Designing an antibody against a KTSC domain-containing protein

The surface this antibody covers is a patchwork of loops and short strands, with one edge touching a helix, where hydrophobic side chains lie among acidic and basic ones. It belongs to a KTSC domain-containing protein from Haladaptatus pallidirubidus, and the sequence used may be just one domain.

Target: MPNQQPISALESTPDEIRVNLGEWVRVQSSNIHRVSYSKFDQVLAIEFHGGREYWYRGVPESIWEGLLAASSKGGYHHQNIKWDFPYVQVRGP

Starting antibody variable domains: VH: EVQLVESGGGLVQPGGSLRLSCAASGYTITDHPINWVRQAPGKGLEWVGWIRPRSGLTTYAADFKRRFTFSLDTSKSTAYLQMNSLRAEDTAVYYCAKVAVVDEYQVEIFDVWGQGTLVTVSS VL: DIQMTQSPSSLSASVGDRVTITCSASQDVYKFLNWYQQKPGKAPKVLIYFANRLQSGVPSRFSGSGSGTDFTLTISSLQPEDFATYYCQQEWISFYTFGQGTKVEIK

A model of the two together, with the target as the first chain:
């Protein structure tokens, strides 16, 4: 499935946004499939099971580190990410 | 009508402490981040940091991490800025500002500002 | 940190003049660039967001343009109430960086 490769700017983003995400990390979660982060641009990418992918802007690195360390990735996302940061859907149905 | 009102400014000696308040009215304080921005006399705007009321997350510009602390009392609809180890270069008008997000592009603007409160650090 | 550099630092102009202020970012901020106006003794207020969108209630003589790293605020015909200091602000990352400001004064 070509959608699991690192994301190039134009296919994975709104027309003008070109973020170089770090290596994708597959996680154990009922909702979240894999996550990635750009420290330089402070963008957190979350791909959900089913292929929908969201980019959250202005996300501090401490949130990325907390997401990786959390026992519940979905719970952490709901508590600390979903309602606090602006986002765009870059892929999905 | 949405309003923010800062208070708690005044004269303080170097090394001292001061707590500023930002009282919010006309909206639910937990729905929007609060930013602190300062302006030294005759100088430009300098972002100090933000608090996100739902999660309690805070972020500070690097120069302030060790000396300034944000907090929130949702029952009083008030945000606080605790300033410690104050220096002469901290003399400024301190503003709090509310963030609004414009839906389609998820653009963040500081749409409501308080009038500011003056902090003067001198011997 | 993203540094924002405004030019000029100040200018003198007459009522009716066309005024142009520029803002340069140290890295790509796409269109996530806002413009604020501040009058003496007052808090700033937003004029333009997303590089070129006018905030509600802002007169049409104000316009913004640009994307990426280079942005412009234009006042097509300066009015007496427009003598103020203008700031650009990036909001691409959560370290909301302001330009140093441009003071527009009466000639």

Heavy-chain residues carry the prefix H:, light-chain residues L:, and target residues none. Numbering runs sequentially along each chain. Every structure and outcome here comes from computer prediction, not from laboratory measurement. Each mutant is built on and compared with the baseline, the best design so far.

What does H:E104Y, in CDR-H3, do to the starting design?

Result: Predicted binding is about the same. The glutamate has no stable contact, whereas tyrosine rests on V88 and hydrogen-bonds to the Q89 backbone, and H:Y105 meets I17. These additions bring no clear gain, so the swap is dropped.

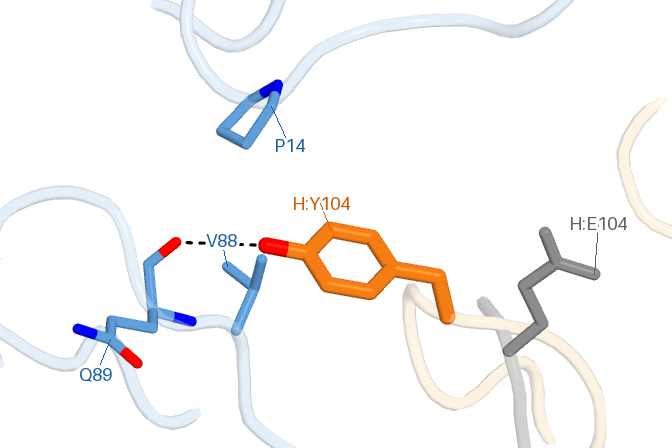
H:E104Y near P14, V88 and Q89, with the old side chain gray, the new one orange and target residues blue. Dashes in these pictures mark polar contacts in a single prediction; the description keeps to bonds found in a majority of the models.

How does the shorter acid of L:E91D fare in CDR-L3?

Result: The swap is predicted to weaken binding. The glutamate holds R57 through a salt bridge and a backbone hydrogen bond. With aspartate, no reliable complex emerges. Its charge may sit awkwardly so close to the backbone.

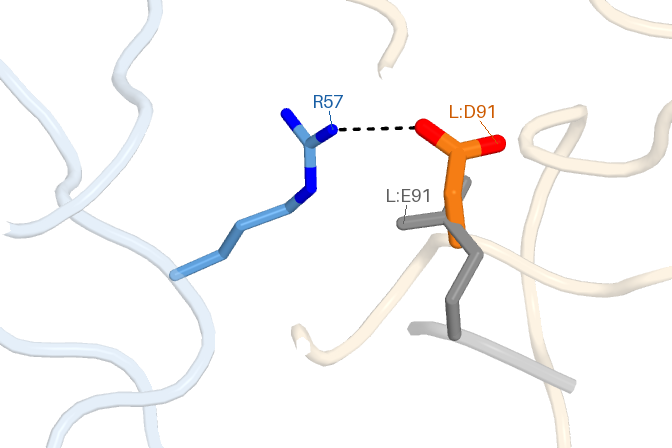
L:E91D beside R57.

What follows from pairing L:K31R in CDR-L1 with L:S94A in CDR-L3?

Result: There is little change in predicted binding. L:K31 only grazes E16, and arginine only grazes D15. Alanine gives up the serine's side-chain hydrogen bonding but still lies against G58 and bonds to Q42 through its backbone, suggesting that the hydroxyl is dispensable. The baseline stays.

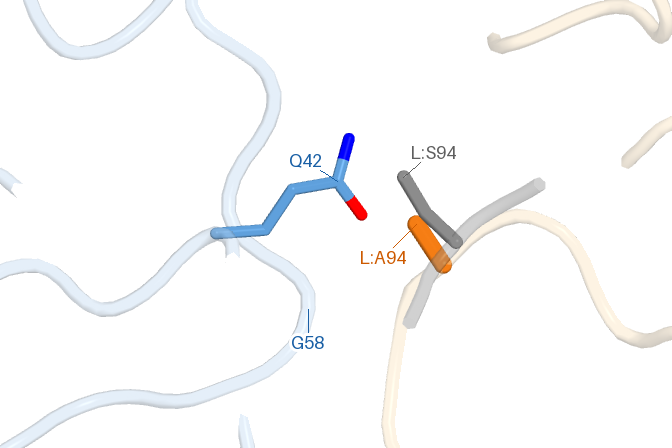
L:S94A with Q42 and G58.

Does moving a branch point with H:L57I, in CDR-H2, matter?

Result: Predicted binding holds roughly level. Leucine touches both I63, in the helix, and F85, while isoleucine keeps only I63. Either hydrophobic shape seems acceptable, and leucine is retained.

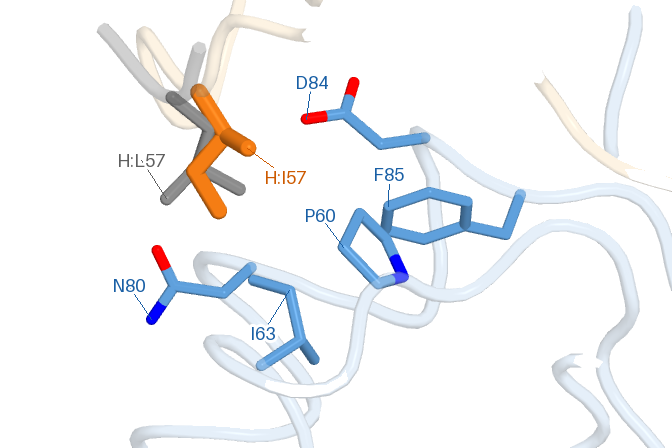
H:L57I among P60, I63, N80, D84 and F85.

What happens with L:F32L in CDR-L1?

Result: Predicted binding is far weaker. Phenylalanine lies against I17 and R57, and the leucine mutant has no dependable docking position. A flat ring can cover both a hydrocarbon side chain and an arginine, which leucine probably does poorly.

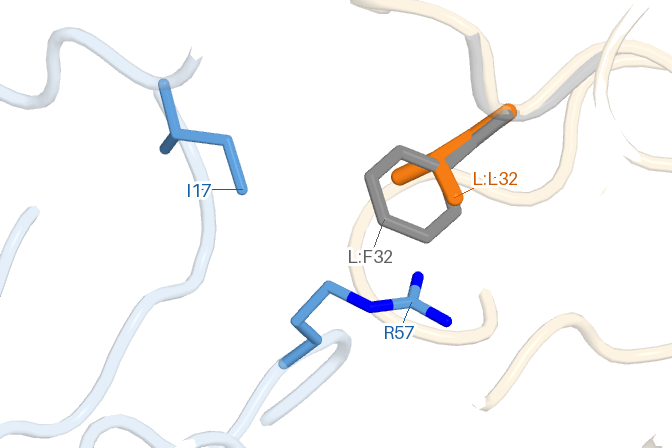
L:F32L near I17 and R57, with the mutant laid onto the earlier design's pose.

And with L:W92F, which trades one aromatic for another in CDR-L3?

Result: This is predicted to weaken binding greatly. Tryptophan spans I17, V19, D41, V43 and R57 and hydrogen-bonds to D41. The phenylalanine mutant cannot be placed with confidence, plausibly because its ring is smaller and has no hydrogen-bond donor.

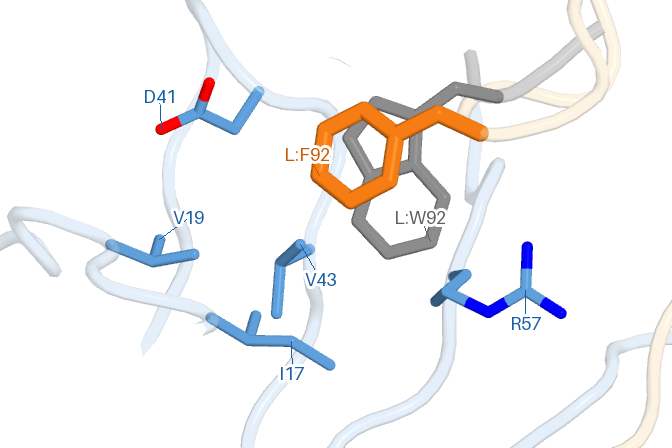
L:W92F amid I17, V19, D41, V43 and R57.

How do H:D103G and H:E104Y in CDR-H3 work together with L:S94Q in CDR-L3?

Result: The combination is predicted to strengthen binding and becomes the baseline. Neither residue at H:103 contacts the target steadily, and the new tyrosine here leans on Q4. Glutamine keeps the backbone bond to Q42 and lies along Q42, G58 and P60. H:E104Y alone made little difference, so its companions probably contribute, but their shares cannot be separated.

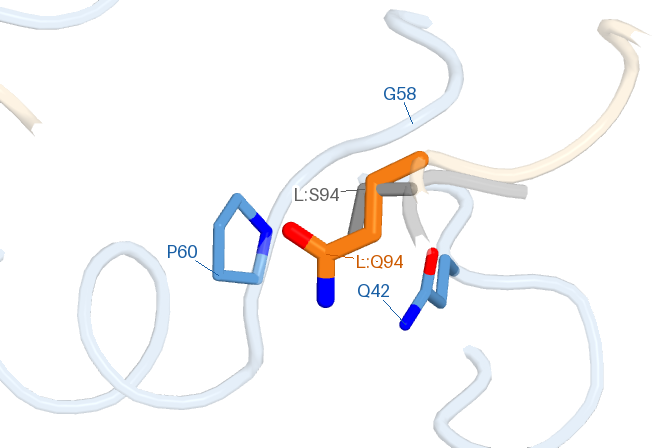
L:S94Q with Q42, G58 and P60.

What comes of L:E91A in CDR-L3?

Result: Predicted binding is stronger, and the swap is carried forward. The salt bridge to R57 goes, but the backbone hydrogen bond survives, and H:Y105 gains contact with S12 and T13. Since alanine beats glutamate while aspartate trails it, the cost of burying an acid here may outweigh its attraction to R57.

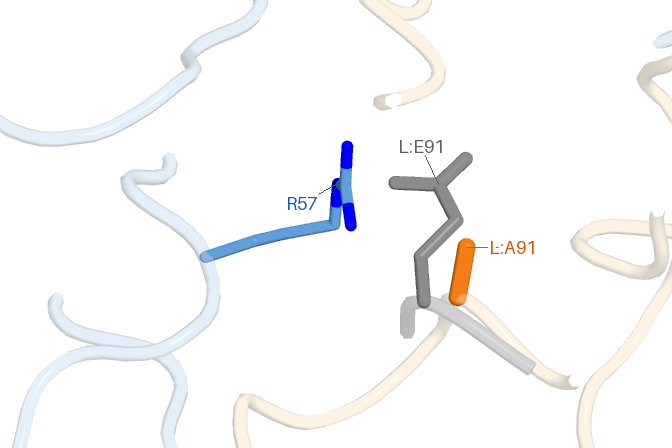
L:E91A beside R57.

What is the effect of H:Y104N and H:Q106S in CDR-H3, plus L:F32Y in CDR-L1?

Result: Together they are predicted to weaken binding. In this baseline H:Y104 rests on V88 and bonds to the Q89 backbone, whereas asparagine merely brushes S8 and V88. Serine preserves the hydrogen bonds of H:Q106 but loses its packing against Y87, and L:Y32 keeps R57 but loses I17. Thinner packing is a likely cause, though no single swap can be blamed.

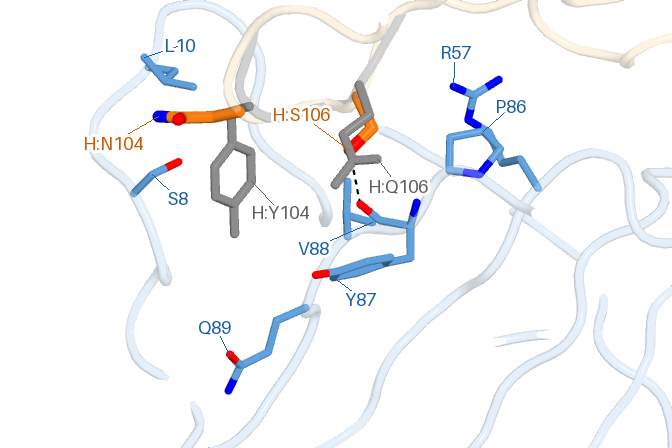
H:Q106S and H:Y104N near S8, L10, R57, P86, Y87, V88 and Q89.

Where do H:R52W in CDR-H2 and L:K31G in CDR-L1 lead?

Result: Binding is predicted to be much weaker. Arginine lies against D84 and F85 and bonds to the D84 backbone. Tryptophan only touches D84, and the neighbouring H:S55 loses its bond to that residue. L:31 has no steady contact either way, which points toward H:R52W without isolating it.

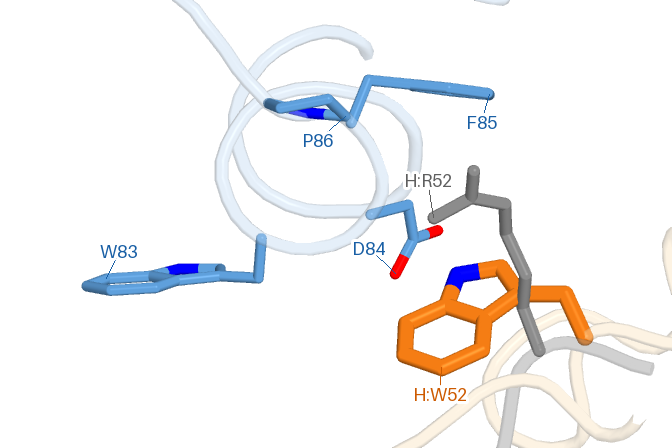
H:R52W beside W83, D84, F85 and P86.

How is H:S55D received in CDR-H2?

Result: It is predicted to weaken binding sharply. Serine hydrogen-bonds to D84, while aspartate puts a negative charge next to it. The antibody shifts, and although H:R52 gains a salt bridge to D84, it lets go of F85 and H:L57 leaves I63. Repulsion between the acids is the likely trigger.

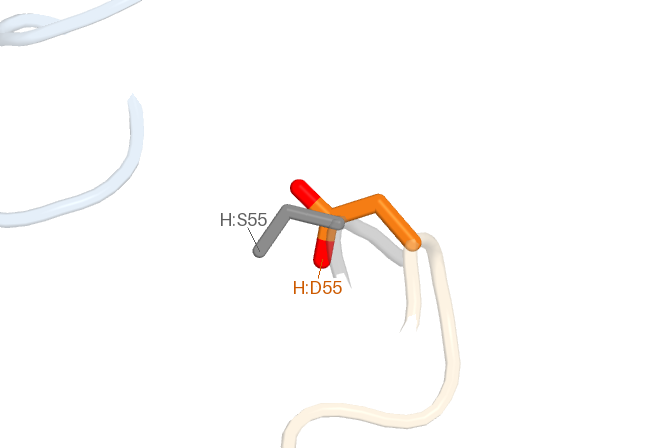
H:S55D, with the old binder laid onto the mutant's pose and no target residue close enough to draw.

What if H:Y104E restores the original residue in CDR-H3?

Result: Predicted binding becomes far weaker. Glutamate loses the bond to the Q89 backbone and scarcely reaches V88, a hydrophobic partner better suited to a ring. The tyrosine that made little difference at the start matters in this baseline, so a swap's value can depend on its background.

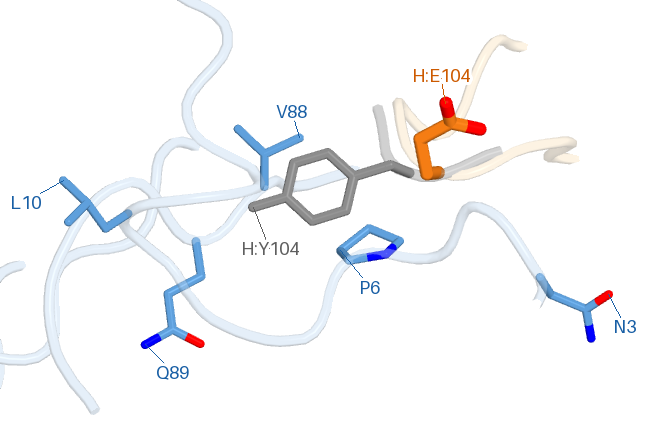
H:Y104E near N3, P6, L10, V88 and Q89.

What about H:G103K, next door in the same loop?

Result: The mutant has weaker predicted binding. Neither glycine nor lysine holds the target, but H:Y104 slips off V88 and H:Y105 off S12 and T13. Glycine may permit a loop shape that seats both tyrosines.

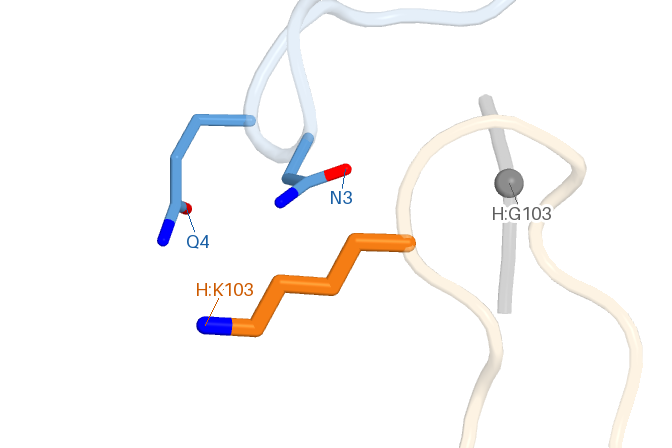
H:G103K near N3 and Q4, with the old binder laid onto the mutant's pose.

How does H:Y105I in CDR-H3 combine with L:F32Y in CDR-L1?

Result: The pair is predicted to weaken binding severely. H:Y105 reaches S12, T13, I17, V88 and R57 through packing and hydrogen bonds, while isoleucine touches only E11. L:Y32 again loses I17. Uncovering that hydrophobic residue from both sides may be costly, but neither swap is tested alone.

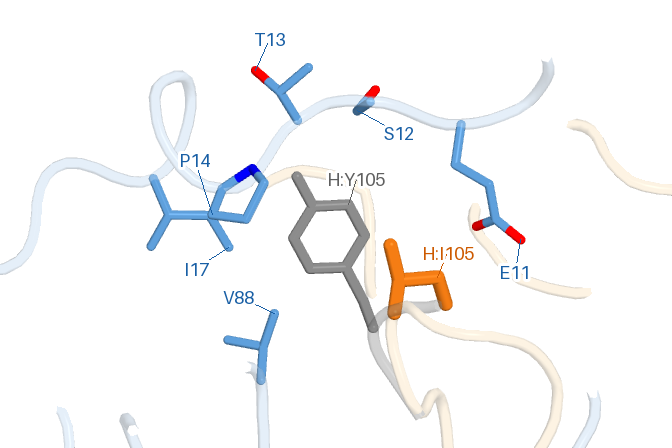
H:Y105I among E11, S12, T13, P14, I17 and V88.

What does trimming one carbon with L:I93V do in CDR-L3?

Result: The swap is predicted to strengthen binding and joins the baseline. Isoleucine now touches just Q42, whereas valine meets both D41 and Q42, perhaps because it fits more snugly. H:Y105 loses S12 and T13, so those contacts appear optional.

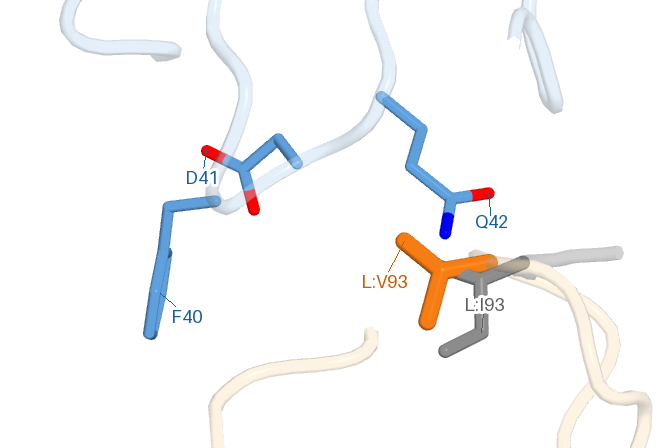
L:I93V beside F40, D41 and Q42.

What do L:Y30N in CDR-L1 and L:F95P in CDR-L3 bring?

Result: Predicted binding is stronger, and both swaps are kept. Asparagine retains the tyrosine's contact with I17 and bond to the R18 backbone, and also engages the R18 side chain. Salt bridges form from L:D28 to R18 and from L:K31 to D15, and L:F50 meets D15. L:95 has no steady contact before or after, but proline may stiffen its loop, so the credit cannot be assigned.

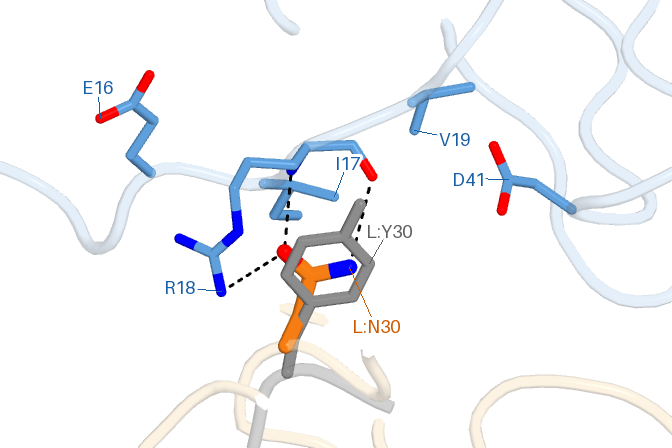
L:Y30N with E16, I17, R18, V19 and D41.

How do H:L57D in CDR-H2, L:D28K in CDR-L1 and L:V93S in CDR-L3 play out?

Result: Predicted binding is much weaker, and the antibody moves on the target. Aspartate touches P60 instead of I63, lysine trades the R18 salt bridge for one with D41, and serine replaces packing on D41 and Q42 with a hydrogen bond to Q42. The new polar contacts seem not to repay the losses, though the swaps cannot be judged separately.

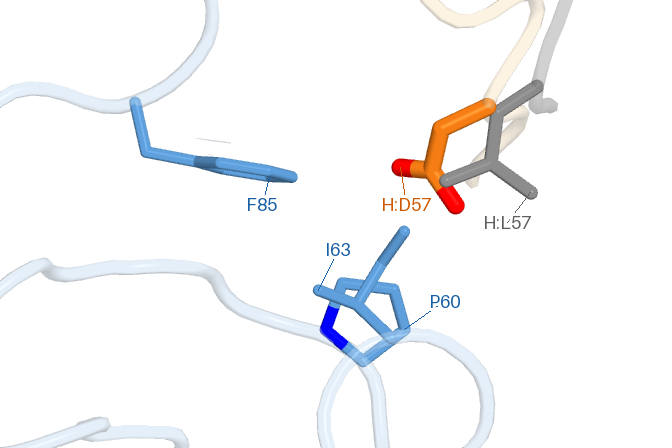
H:L57D near P60, I63 and F85.

The best design carries H:D103G, H:E104Y, L:Y30N, L:E91A, L:I93V, L:S94Q and L:F95P. Its interface is modelled with confidence, and its predicted binding is far stronger than the starting design's.

Final sequences: VH: EVQLVESGGGLVQPGGSLRLSCAASGYTITDHPINWVRQAPGKGLEWVGWIRPRSGLTTYAADFKRRFTFSLDTSKSTAYLQMNSLRAEDTAVYYCAKVAVVGYYQVEIFDVWGQGTLVTVSS VL: DIQMTQSPSSLSASVGDRVTITCSASQDVNKFLNWYQQKPGKAPKVLIYFANRLQSGVPSRFSGSGSGTDFTLTISSLQPEDFATYYCQQAWVQPYTFGQGTKVEIK

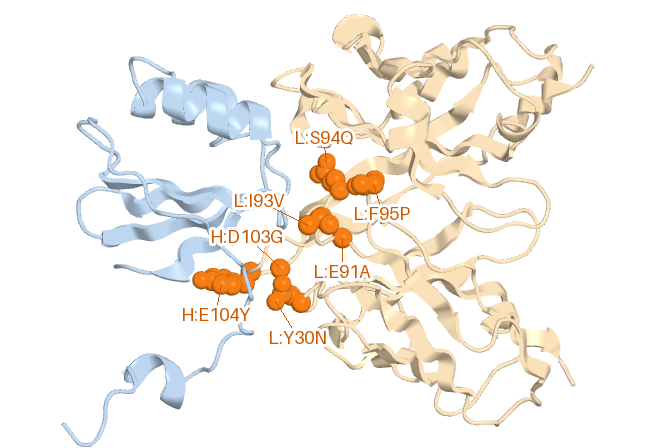
The final complex, with the target pale blue, the binder pale orange and side chains that differ from the start as orange spheres.

The predictions favor aromatic cover over the region around I17 and R57, with tryptophan at L:92, phenylalanine at L:32 and, less certainly, tyrosine at H:105. Beside V88 they favor tyrosine at H:104, preceded by glycine. R57 is well served by backbone hydrogen bonds from H:Q106 and a small, neutral L:91, and D41 and Q42 by valine at L:93.

Around the rim, the favored design places L:D28 and L:N30 at R18, basic residues at D15, H:R52 at F85, a neutral hydrogen-bonding H:S55 at D84 and a hydrophobic H:57 on I63. The predictions argue against shrinking the rings at L:32 and L:92, putting lysine at H:103, or placing acids at H:55, H:104 or L:91.